# Designing an antibody against a CopY family regulator

The surface covered by this antibody Fv consisted of helical segments and a glycine-rich loop on a CopY family transcriptional regulator from an unclassified Streptomyces. Nothing described here was made or assayed, so every structure and binding effect is a computed prediction.

Target sequence, possibly a single domain: MADRTTGGAGHSRRRGRGALEAEMLGALRQASTPATVGWVQERLGGDLAYTTVMTILTRLHAKGAVVRERVGQSFQWTLISRGAP

Starting antibody: VH: QVQLQQPGTELVNPGASLKMSCKTSGYTFTRYFMHWVKQTPGQGLEWIGAINPMEGKASYSQKFKGKATLTTDTSSSTAYMQLSSLTSEDSAVYYCARGGGSGFGYWGQGTSVTVSS VL: QIVLTQSPSSLAVSVGEKVTLSCKSSQSLFDNILNKNRLAWYQQKSGRSPKLLLHWASTRASGVPDRFTGSGSGTDFTLTISSVKAEDLAVYYCQQSATTPRTFGGGTKLEIK

Predicted structure:
């Protein structure tokens, strides 16, 4: 049952939604101020679309992991688990 | 197919302002930052700034604050950079580039700006 | 801001030779959330716009031949061309995205004998 990768095939893993979600939570933990979608997009890199980041943040919000506040035409996001008393 | 189209050359007078375009196609304009880069023989490549078309926010390198202004027109999928108070030091090639945070995968062909003395 | 120092400033090699280009950063480019280094490499041929070769220090961009490899971590990075072709005549730039403003190295000019 061992998962075998040939020696000639480099491992290039596309980030799945779960990996992106974990990275996003890590980035939000380190943010000193509420983060914009654009800030998260820049931090995660990898040519991510704005809508992909928005979708994941919206899912995290639905799960209760983050809060959001509308500022102009965008949202600012903060991690709940860091701020929960 | 992602394309960033820039005018090839601009000849301008000292003291004038120049607004140059970067017309995009082949992707959803508002989903990605647009970056601007200056290239001169003596200074190499310099990041000017970036604009997020979805949020309408621009950020600038300190050197270019007051010199460059970044805007977008989402209805035409076009990014703009305005350079003010032109001098011979502004003579350069200016690129727009679509970034994803880790590197710029798509570049315009560049606008060669010559400020006549 | 982060300063990137590339060396050598220029070199000339024959087709088929191995080339190693250096980019050194004044500060670490390692991102401990992503476990990746925020460094990119570009190739620019005369009269053309830059072309992304590598990002995350070692990940090849789409369509880039496997003779181009990137290595290094933290502050010291290397672009290697394992067997140079005539078409590799260009200036090579590194770029960091760890801090704003993004900055580029001064470039290395590769000439083919």
């Amino acid at each position: 049952m061992a998962d075998r990768t040939t020696g000639g095939a480099g491992h290039s893993r596309r980030r799945g939604r779960g990996a992106l979600e974990a990275e996003m939570l890590g980035a939000l933990r380190q943010a000193s101020t509420p983060a914009t979608v654009g800030w998260v997009q820049e931090r995660l890199g990898g040519d991510l679309a704005y809508t992909t980041v928005m979708t994941i943040l919206t899912r995290l919000h639905a799960k209760g992991a983050v809060v959001r506040e509308r500022v102009g035409q965008s949202f600012q996001w903060t991690l709940i688990s860091r701020g929960a008393p | 197919q992602v394309q960033l189209q820039q005018p090839g050359t601009e000849l301008v007078n000292p003291g004038a302002s120049l607004k140059m375009s970067c017309k995009t196609s082949g992707y959803t304009f508002t989903r990605y930052f647009m970056h601007w880069v200056k290239q001169t023989p003596g200074q190499g490549l310099e990041w000017i700034g970036a604009i997020n078309p979805m949020e309408g926010k621009a950020s600038y390198s300190q050197k270019f604050k007051g010199k460059a202004t970044l805007t977008t027109d989402t209805s035409s999928s076009t990014a703009y950079m305005q350079l003010s108070s032109l001098t011979s030091e502004d003579s350069a090639v200016y690129y727009c580039a679509r970034g994803g945070g880790s590197g710029f995968g798509y570049w315009g062909q560049g606008t060669s700006v010559t400020v006549s003395s | 801001q982060i300063v990137l120092t590339q060396s050598p400033s220029s070199l000339a090699v024959s087709v088929g030779e191995k080339v190693t280009l250096s980019c050194k950063s004044s500060q670490s480019l390692f991102d401990n959330i992503l476990n990746k280094n925020r460094l990119a490499w570009y190739q620019q041929k005369s009269g053309r716009s830059p072309k992304l070769l590598l990002h995350w220090a070692s990940t090849r961009a789409s369509g880039v031949p496997d003779r181009f490899t990137g290595s290094g971590s933290g502050t010291d990075f290397t672009l290697t061309i394992s067997s140079v072709k005539a078409e590799d005549l260009a200036v090579y730039y590194c770029q960091q995205s760890a801090t704003t403003p993004r900055t580029f190295g001064g470039g290395t000019k590769l000439e083919i004998k």

H: and L: mark the antibody's heavy and light chains, each numbered sequentially, while target residues have no prefix. Initially, the heavy chain lay across Gly38, Gln41, Glu42 and the stretch from Gly46 to Thr51. The light chain covered Glu23 to Gln30 and Glu42 to Gly45. Each step was compared with the reference, meaning the best design so far.

## Step 1

H:Arg31Asp + L:Ile33Pro was predicted to bind better and became the reference. In CDR-H1, aspartate kept arginine's backbone hydrogen bonds to Gln41 and Tyr50 and added bonds to the side chain and backbone of Thr51. A short carboxylate is well suited to accepting such bonds at a helix's start. In CDR-L1, proline retained Gly26 and Gln30 but lost Glu23. The aspartate seemed the likelier contributor.

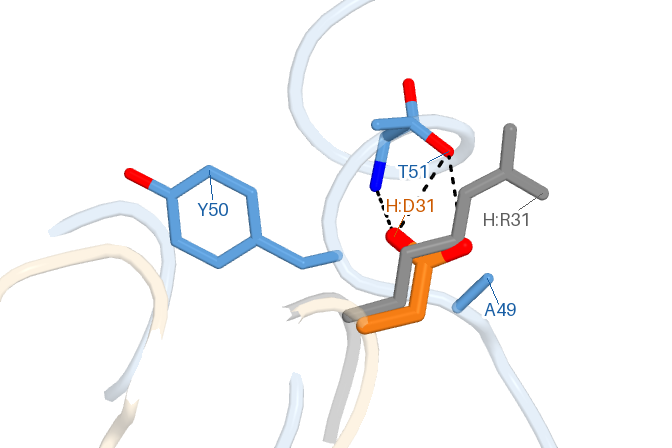
H:Arg31Asp beside Ala49, Tyr50 and Thr51, with the old side chain gray, the new one orange and the target blue, as in all close-ups. In every panel, a dashed line is a polar contact in that particular model; the discussion ignores those that don't recur across predictions.

## Step 2

Predicted binding was far worse with H:Asp31Gly + L:Ser62Pro. Glycine removed the side chain that bonded to Thr51, while proline replaced a CDR-L2 serine with no stable target contact. Both can alter backbone behavior, but no reliable pose emerged to show which mattered.

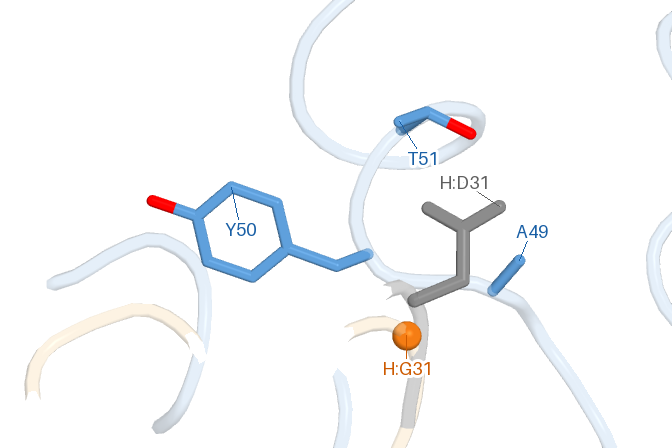
H:Asp31Gly with Ala49, Tyr50 and Thr51.

## Step 3

H:Phe33Asp + H:Gly101Arg + L:Arg102Lys was predicted to bind far worse. H:Phe33 had rested on Gly38, Gln41 and Glu42, H:Gly101 had grazed the target loop, and L:Arg102 had paired with Glu42. Charge repulsion near Glu42 or crowding at the loop was plausible, though the pose was too uncertain to tell.

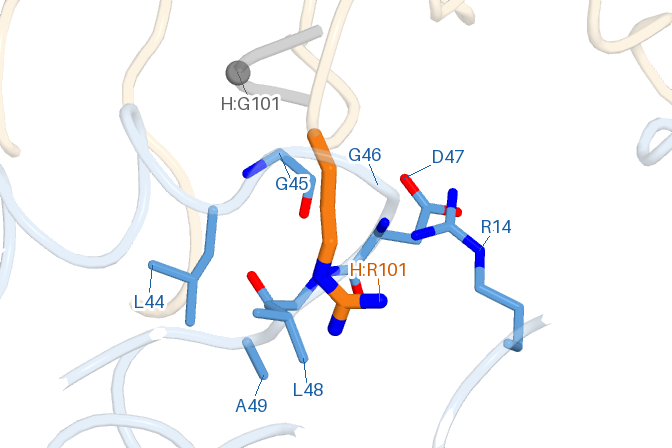
H:Gly101Arg overlaid on the reference pose, with Arg14 and Leu44 through Ala49.

## Step 4

The variant H:Phe33Gln + H:Gly99Lys + L:Pro33Ile was predicted to bind better and was carried forward. Glutamine stayed against Gly38 and hydrogen-bonded to Glu42. In CDR-H3, lysine reached where glycine could not, forming a salt bridge with Asp47 and a bond to the Leu44 backbone. The restored isoleucine lay along Glu23, Gly26, Ala27 and Gln30.

The pose shifted, and some contacts disappeared, including the H:Arg98 bridge to Asp47. Better polar pairing with this acidic patch may have outweighed those losses.

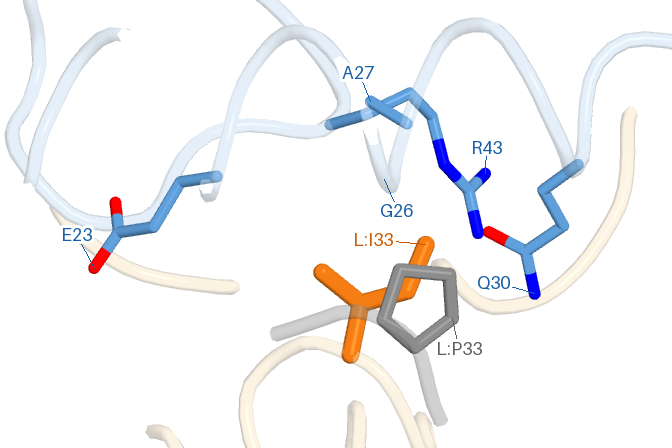
L:Pro33Ile with Glu23, Gly26, Ala27, Gln30 and Arg43.

## Step 5

With H:Gln33Arg + H:Met54His, the prediction was far worse binding. Arginine made a salt bridge to Glu42, and histidine in CDR-H2 touched Tyr50 as methionine had. Meanwhile H:Lys99 ceded Asp47 to H:Arg98. The contacts did not clearly explain the decline, and a new salt bridge was evidently no guarantee of improvement.

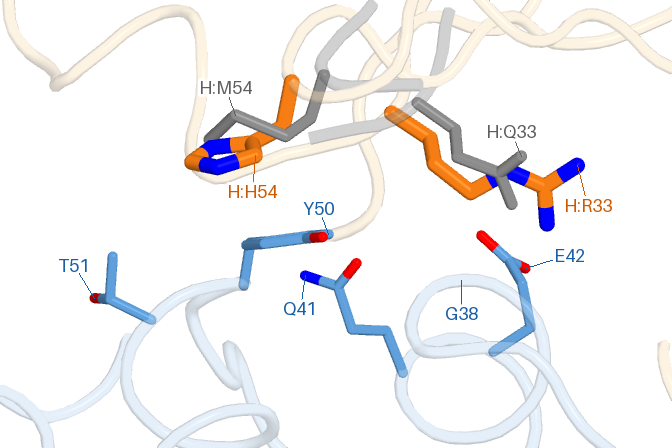
H:Gln33Arg + H:Met54His with Gly38, Gln41, Glu42, Tyr50 and Thr51.

## Step 6

H:Tyr32Trp + H:Asn52Val was predicted to bind better, making it the new reference. Tryptophan gave up tyrosine's bond to the Asp47 backbone but spread across Asp47, Leu48 and Ala49. Valine in CDR-H2 kept asparagine's contact with Tyr50 and added Gly38, where the lack of a side chain lets nonpolar groups approach closely.

H:Gln33 switched its hydrogen bonding from Glu42 to Gln41 and the Gly38 backbone, and H:Lys99 now paired with Glu42. Broader packing probably helped, although neither mutation was tested alone.

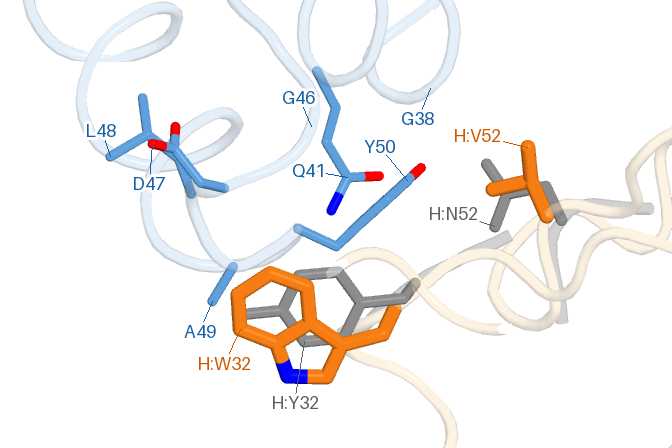
H:Tyr32Trp + H:Asn52Val with Gly38, Gln41 and Gly46 through Tyr50.

## Step 7

H:Glu55Tyr + H:Gly101Leu gave far worse predicted binding. In CDR-H2, glutamate had hydrogen-bonded to Tyr50 and the backbones of Val37 and Gly38, whereas tyrosine only leaned on Tyr50 and Ser74. H:Leu101 made a backbone bond to Asp47, but H:Lys99 lost its bridge to Glu42. Leaving the helix backbone without its carboxylate partner was a likely cost.

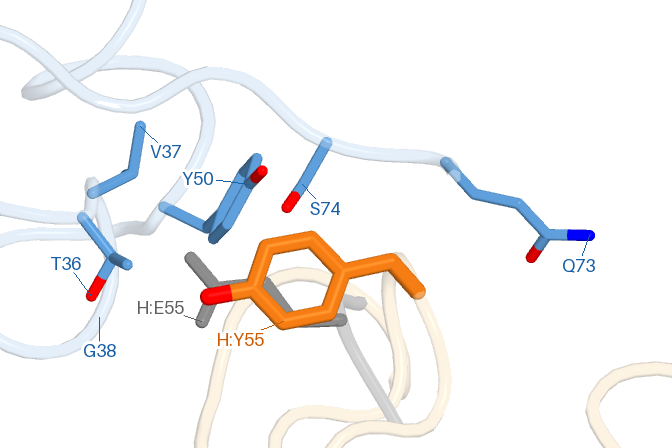
H:Glu55Tyr with Thr36, Val37, Gly38, Tyr50, Gln73 and Ser74.

## Step 8

The combination H:Asp31Arg + H:Gln33Arg + H:Ser102Ala was predicted to bind far worse. It replaced side chains that had bonded to Thr51, Gly38 and Gln41, plus a CDR-H3 serine resting on Gly45. Long cationic residues may have fitted CDR-H1 poorly, but no dependable pose was available to confirm this.

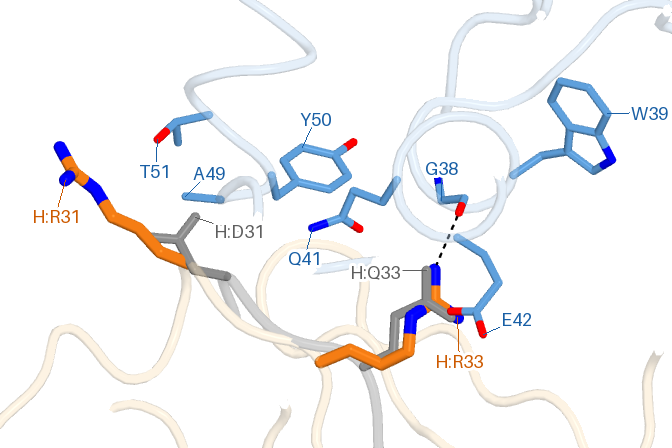
H:Asp31Arg + H:Gln33Arg with Gly38, Trp39, Gln41, Glu42 and Ala49 through Thr51.

## Step 9

H:Asp31Glu + H:Ser102Arg left predicted binding about the same, and the reference stood. Glutamate preserved aspartate's bonds to Thr51 and also reached the Tyr50 backbone. Arginine only brushed the target where serine had sat against Gly45, and H:Lys99 lost its contacts with Gly45 and Gly46. Either acidic length appeared workable at H:31.

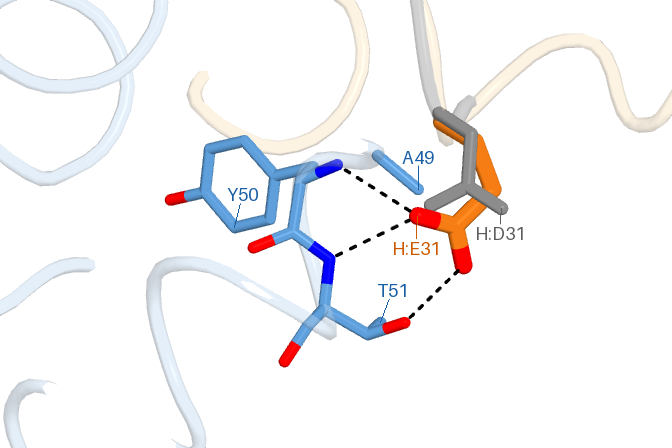
H:Asp31Glu with Ala49, Tyr50 and Thr51.

## Step 10

For H:Gly101Glu + L:Arg38Tyr + L:Arg102Tyr, binding was predicted to be far worse. L:Tyr38 in CDR-L1 removed a like-charge encounter with Arg43 and bonded to it, but lost the bond to the Glu42 backbone. L:Tyr102 in CDR-L3 reduced the Glu42 salt bridge to a hydrogen bond. H:Glu101 bonded through its backbone to Asp47. Removing positive charge and adding negative charge beside these acidic residues may have been unfavorable.

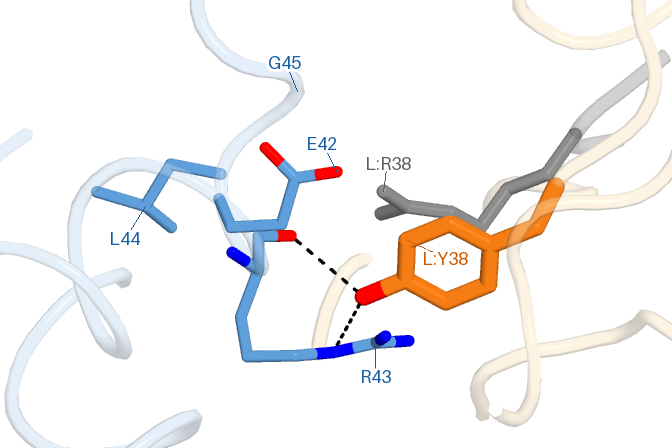
L:Arg38Tyr with Glu42, Arg43, Leu44 and Gly45.

## Step 11

H:Thr30Val + H:Lys99Arg + L:Arg102Gln was predicted to bind about as well as the reference and was not adopted. H:30 remained at the fringe of Tyr50. H:Arg99 kept the Glu42 bridge and Gly46 contact but lost the Gly45 bond. L:Gln102 scarcely reached Glu42, suggesting that the light chain's bridge was dispensable in this setting.

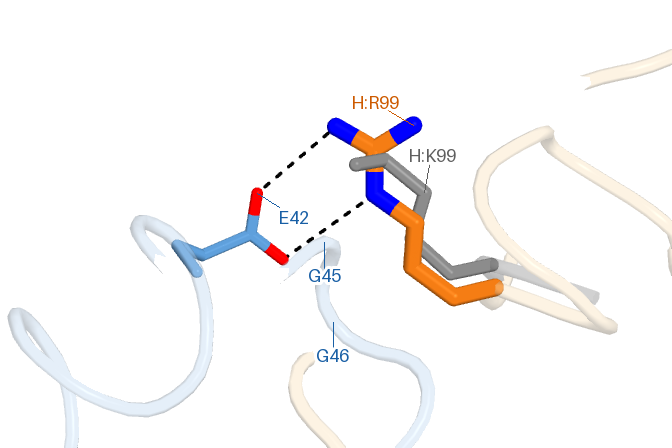
H:Lys99Arg with Glu42, Gly45 and Gly46.

## Step 12

L:Asp31Asn + L:Asn32Gln + L:Leu34Met made little difference to predicted binding and was set aside. The salt bridge from L:31 to Arg43 and the hydrogen bond from L:32 to Gln30 both vanished, while methionine covered Glu23 and Leu44 as leucine had. These polar CDR-L1 contacts apparently contributed little.

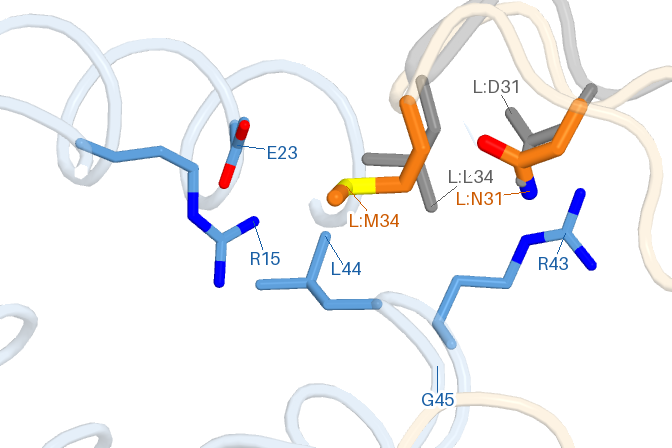
L:Leu34Met + L:Asp31Asn with Arg15, Glu23, Arg43, Leu44 and Gly45.

## Step 13

H:Trp32Tyr + H:Gln33Phe, which restored the starting residues, was predicted to bind far worse. Tyrosine still covered Asp47 through Ala49, but phenylalanine could not reproduce glutamine's bonds to Gly38 and Gln41. H:Val52 also lost Gly38, and H:Lys99 lost Gly45 and Gly46. The contacts pointed more toward H:33, without isolating it.

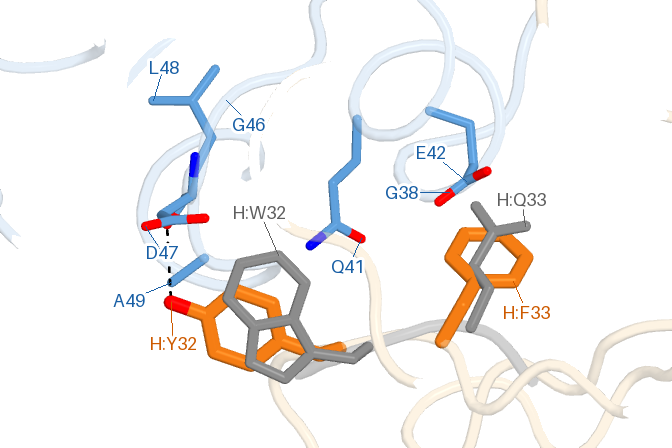
H:Trp32Tyr + H:Gln33Phe with Gly38, Gln41, Glu42 and Gly46 through Ala49.

## Step 14

Predicted binding was worse for H:Asp31Arg + H:Lys99Gly. Arginine retained the backbone bonds to Gln41 and Tyr50 but lost Thr51. Glycine surrendered lysine's Glu42 bridge and its hold on Gly45 and Gly46, and the pose moved. Either loss could have contributed.

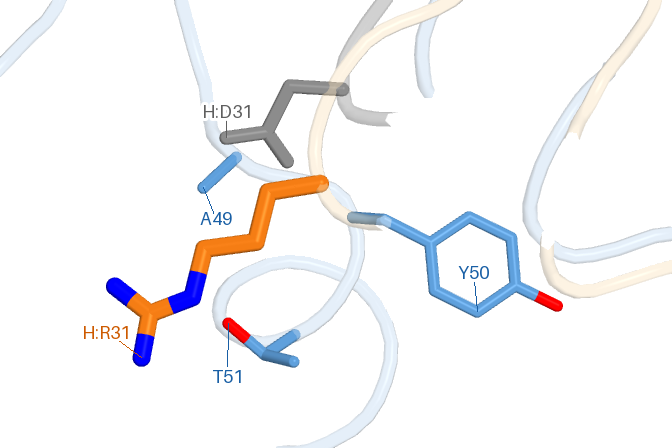
H:Asp31Arg with Ala49, Tyr50 and Thr51.

## Step 15

H:Asp31Tyr + H:Trp32Asp was predicted to bind worse. Tyrosine touched Ala49 and Thr51 but no longer hydrogen-bonded to Thr51. Aspartate abandoned the patch from Asp47 to Ala49, where a small anion was probably a poor substitute for a broad ring. The pose shifted, and H:Lys99 lost its Glu42 bridge.

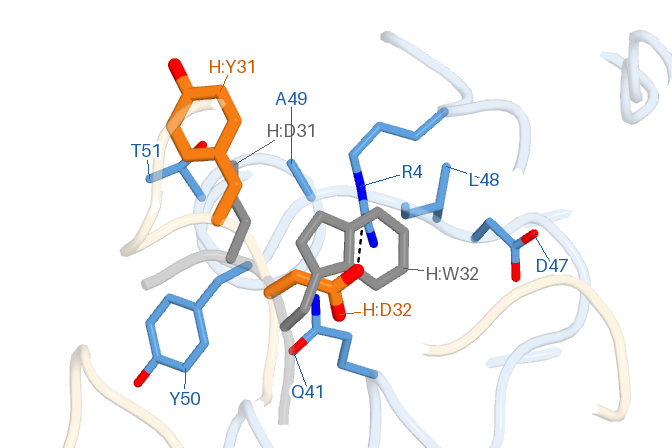
H:Asp31Tyr + H:Trp32Asp with Arg4, Gln41 and Asp47 through Thr51.

## Step 16

H:Lys57Arg + L:Arg102His produced essentially unchanged predicted binding, so the reference remained. At H:57 in CDR-H2, arginine skimmed Thr36 and Ser74, where lysine had made no lasting contact. Histidine hydrogen-bonded to Glu42, and L:Arg38 took over the salt bridge, possibly compensating.

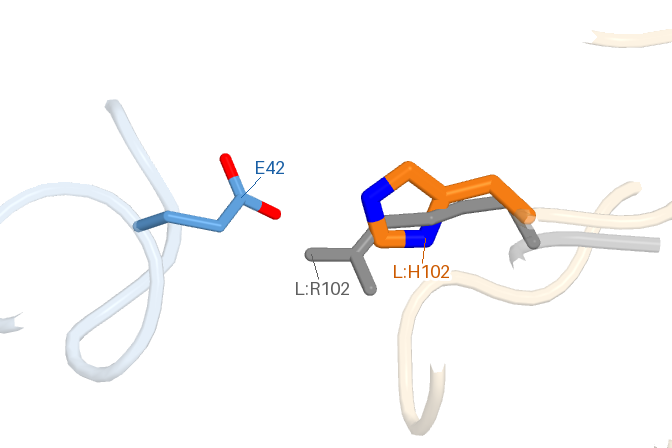
L:Arg102His with Glu42.

## Step 17

H:Asp31Gly + H:Lys57Val + H:Gly101Ser was predicted to bind about equally well and was not kept. Glycine lost Ala49 and Thr51 but preserved the backbone bonds to Gln41 and Tyr50. Valine stayed clear of the target, and serine, like the glycine before it, only grazed the loop. The aspartate was therefore not essential here, which cast suspicion on L:Ser62Pro in step 2, although that background differed.

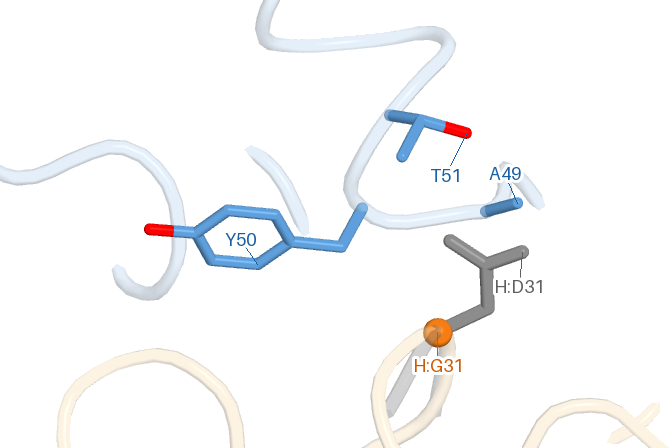
H:Asp31Gly with Ala49, Tyr50 and Thr51.

## Step 18

With H:Gln33Thr + H:Glu55Leu, binding was predicted to be far worse. Threonine failed to maintain glutamine's hydrogen bonds, and leucine touched Ser74 instead of bonding to Val37, Gly38 and Tyr50. The pose shifted, with H:Lys99 moving its bridge from Glu42 to Asp47. Losing both polar partners of the Gly38 backbone was a plausible cause.

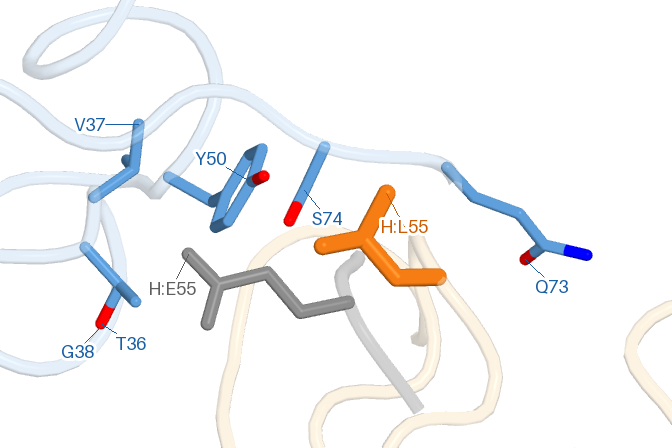
H:Glu55Leu with Thr36, Val37, Gly38, Tyr50, Gln73 and Ser74.

## The resulting design

The best design overall came from step 6. It carried H:Arg31Asp + H:Tyr32Trp + H:Phe33Gln + H:Asn52Val + H:Gly99Lys, with the light chain back at its starting sequence. It was predicted to bind far better than the starting antibody, and its modelled interface was confident.

Final sequence: VH: QVQLQQPGTELVNPGASLKMSCKTSGYTFTDWQMHWVKQTPGQGLEWIGAIVPMEGKASYSQKFKGKATLTTDTSSSTAYMQLSSLTSEDSAVYYCARKGGSGFGYWGQGTSVTVSS VL: QIVLTQSPSSLAVSVGEKVTLSCKSSQSLFDNILNKNRLAWYQQKSGRSPKLLLHWASTRASGVPDRFTGSGSGTDFTLTISSVKAEDLAVYYCQQSATTPRTFGGGTKLEIK

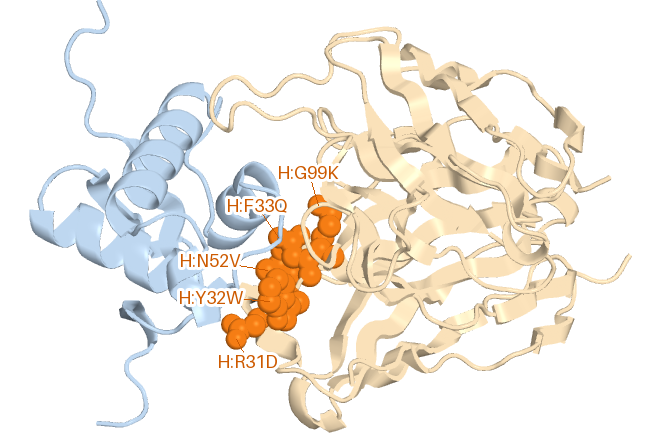
The final complex, with the target pale blue, the antibody pale orange and side chains differing from the start as orange spheres.

## What this target wanted

The predictions favored polar partners for the helix spanning Val37 to Gln41, namely glutamine at H:33 and glutamate at H:55. They also favored a broad aromatic at H:32 over Asp47 to Ala49, a small nonpolar residue at H:52 against Gly38 and Tyr50, and lysine or arginine at H:99 facing Glu42. At H:31, backbone bonds to Gln41 and Tyr50 were the constant feature. An acidic side chain added bonds to Thr51, but glycine was tolerated in one setting.

On the light chain, nonpolar L:33 and L:34 covered the helix bearing Glu23, while the polar contacts of L:31, L:32 and L:102 appeared replaceable.

Because mutations came in groups, the warnings applied to combinations. The predictions disfavored variants that replaced H:Gln33 or H:Glu55, put arginine or tyrosine at H:31, stripped the ring from H:32 or the charge from H:99, or placed anything larger than serine at H:101 beside the target loop.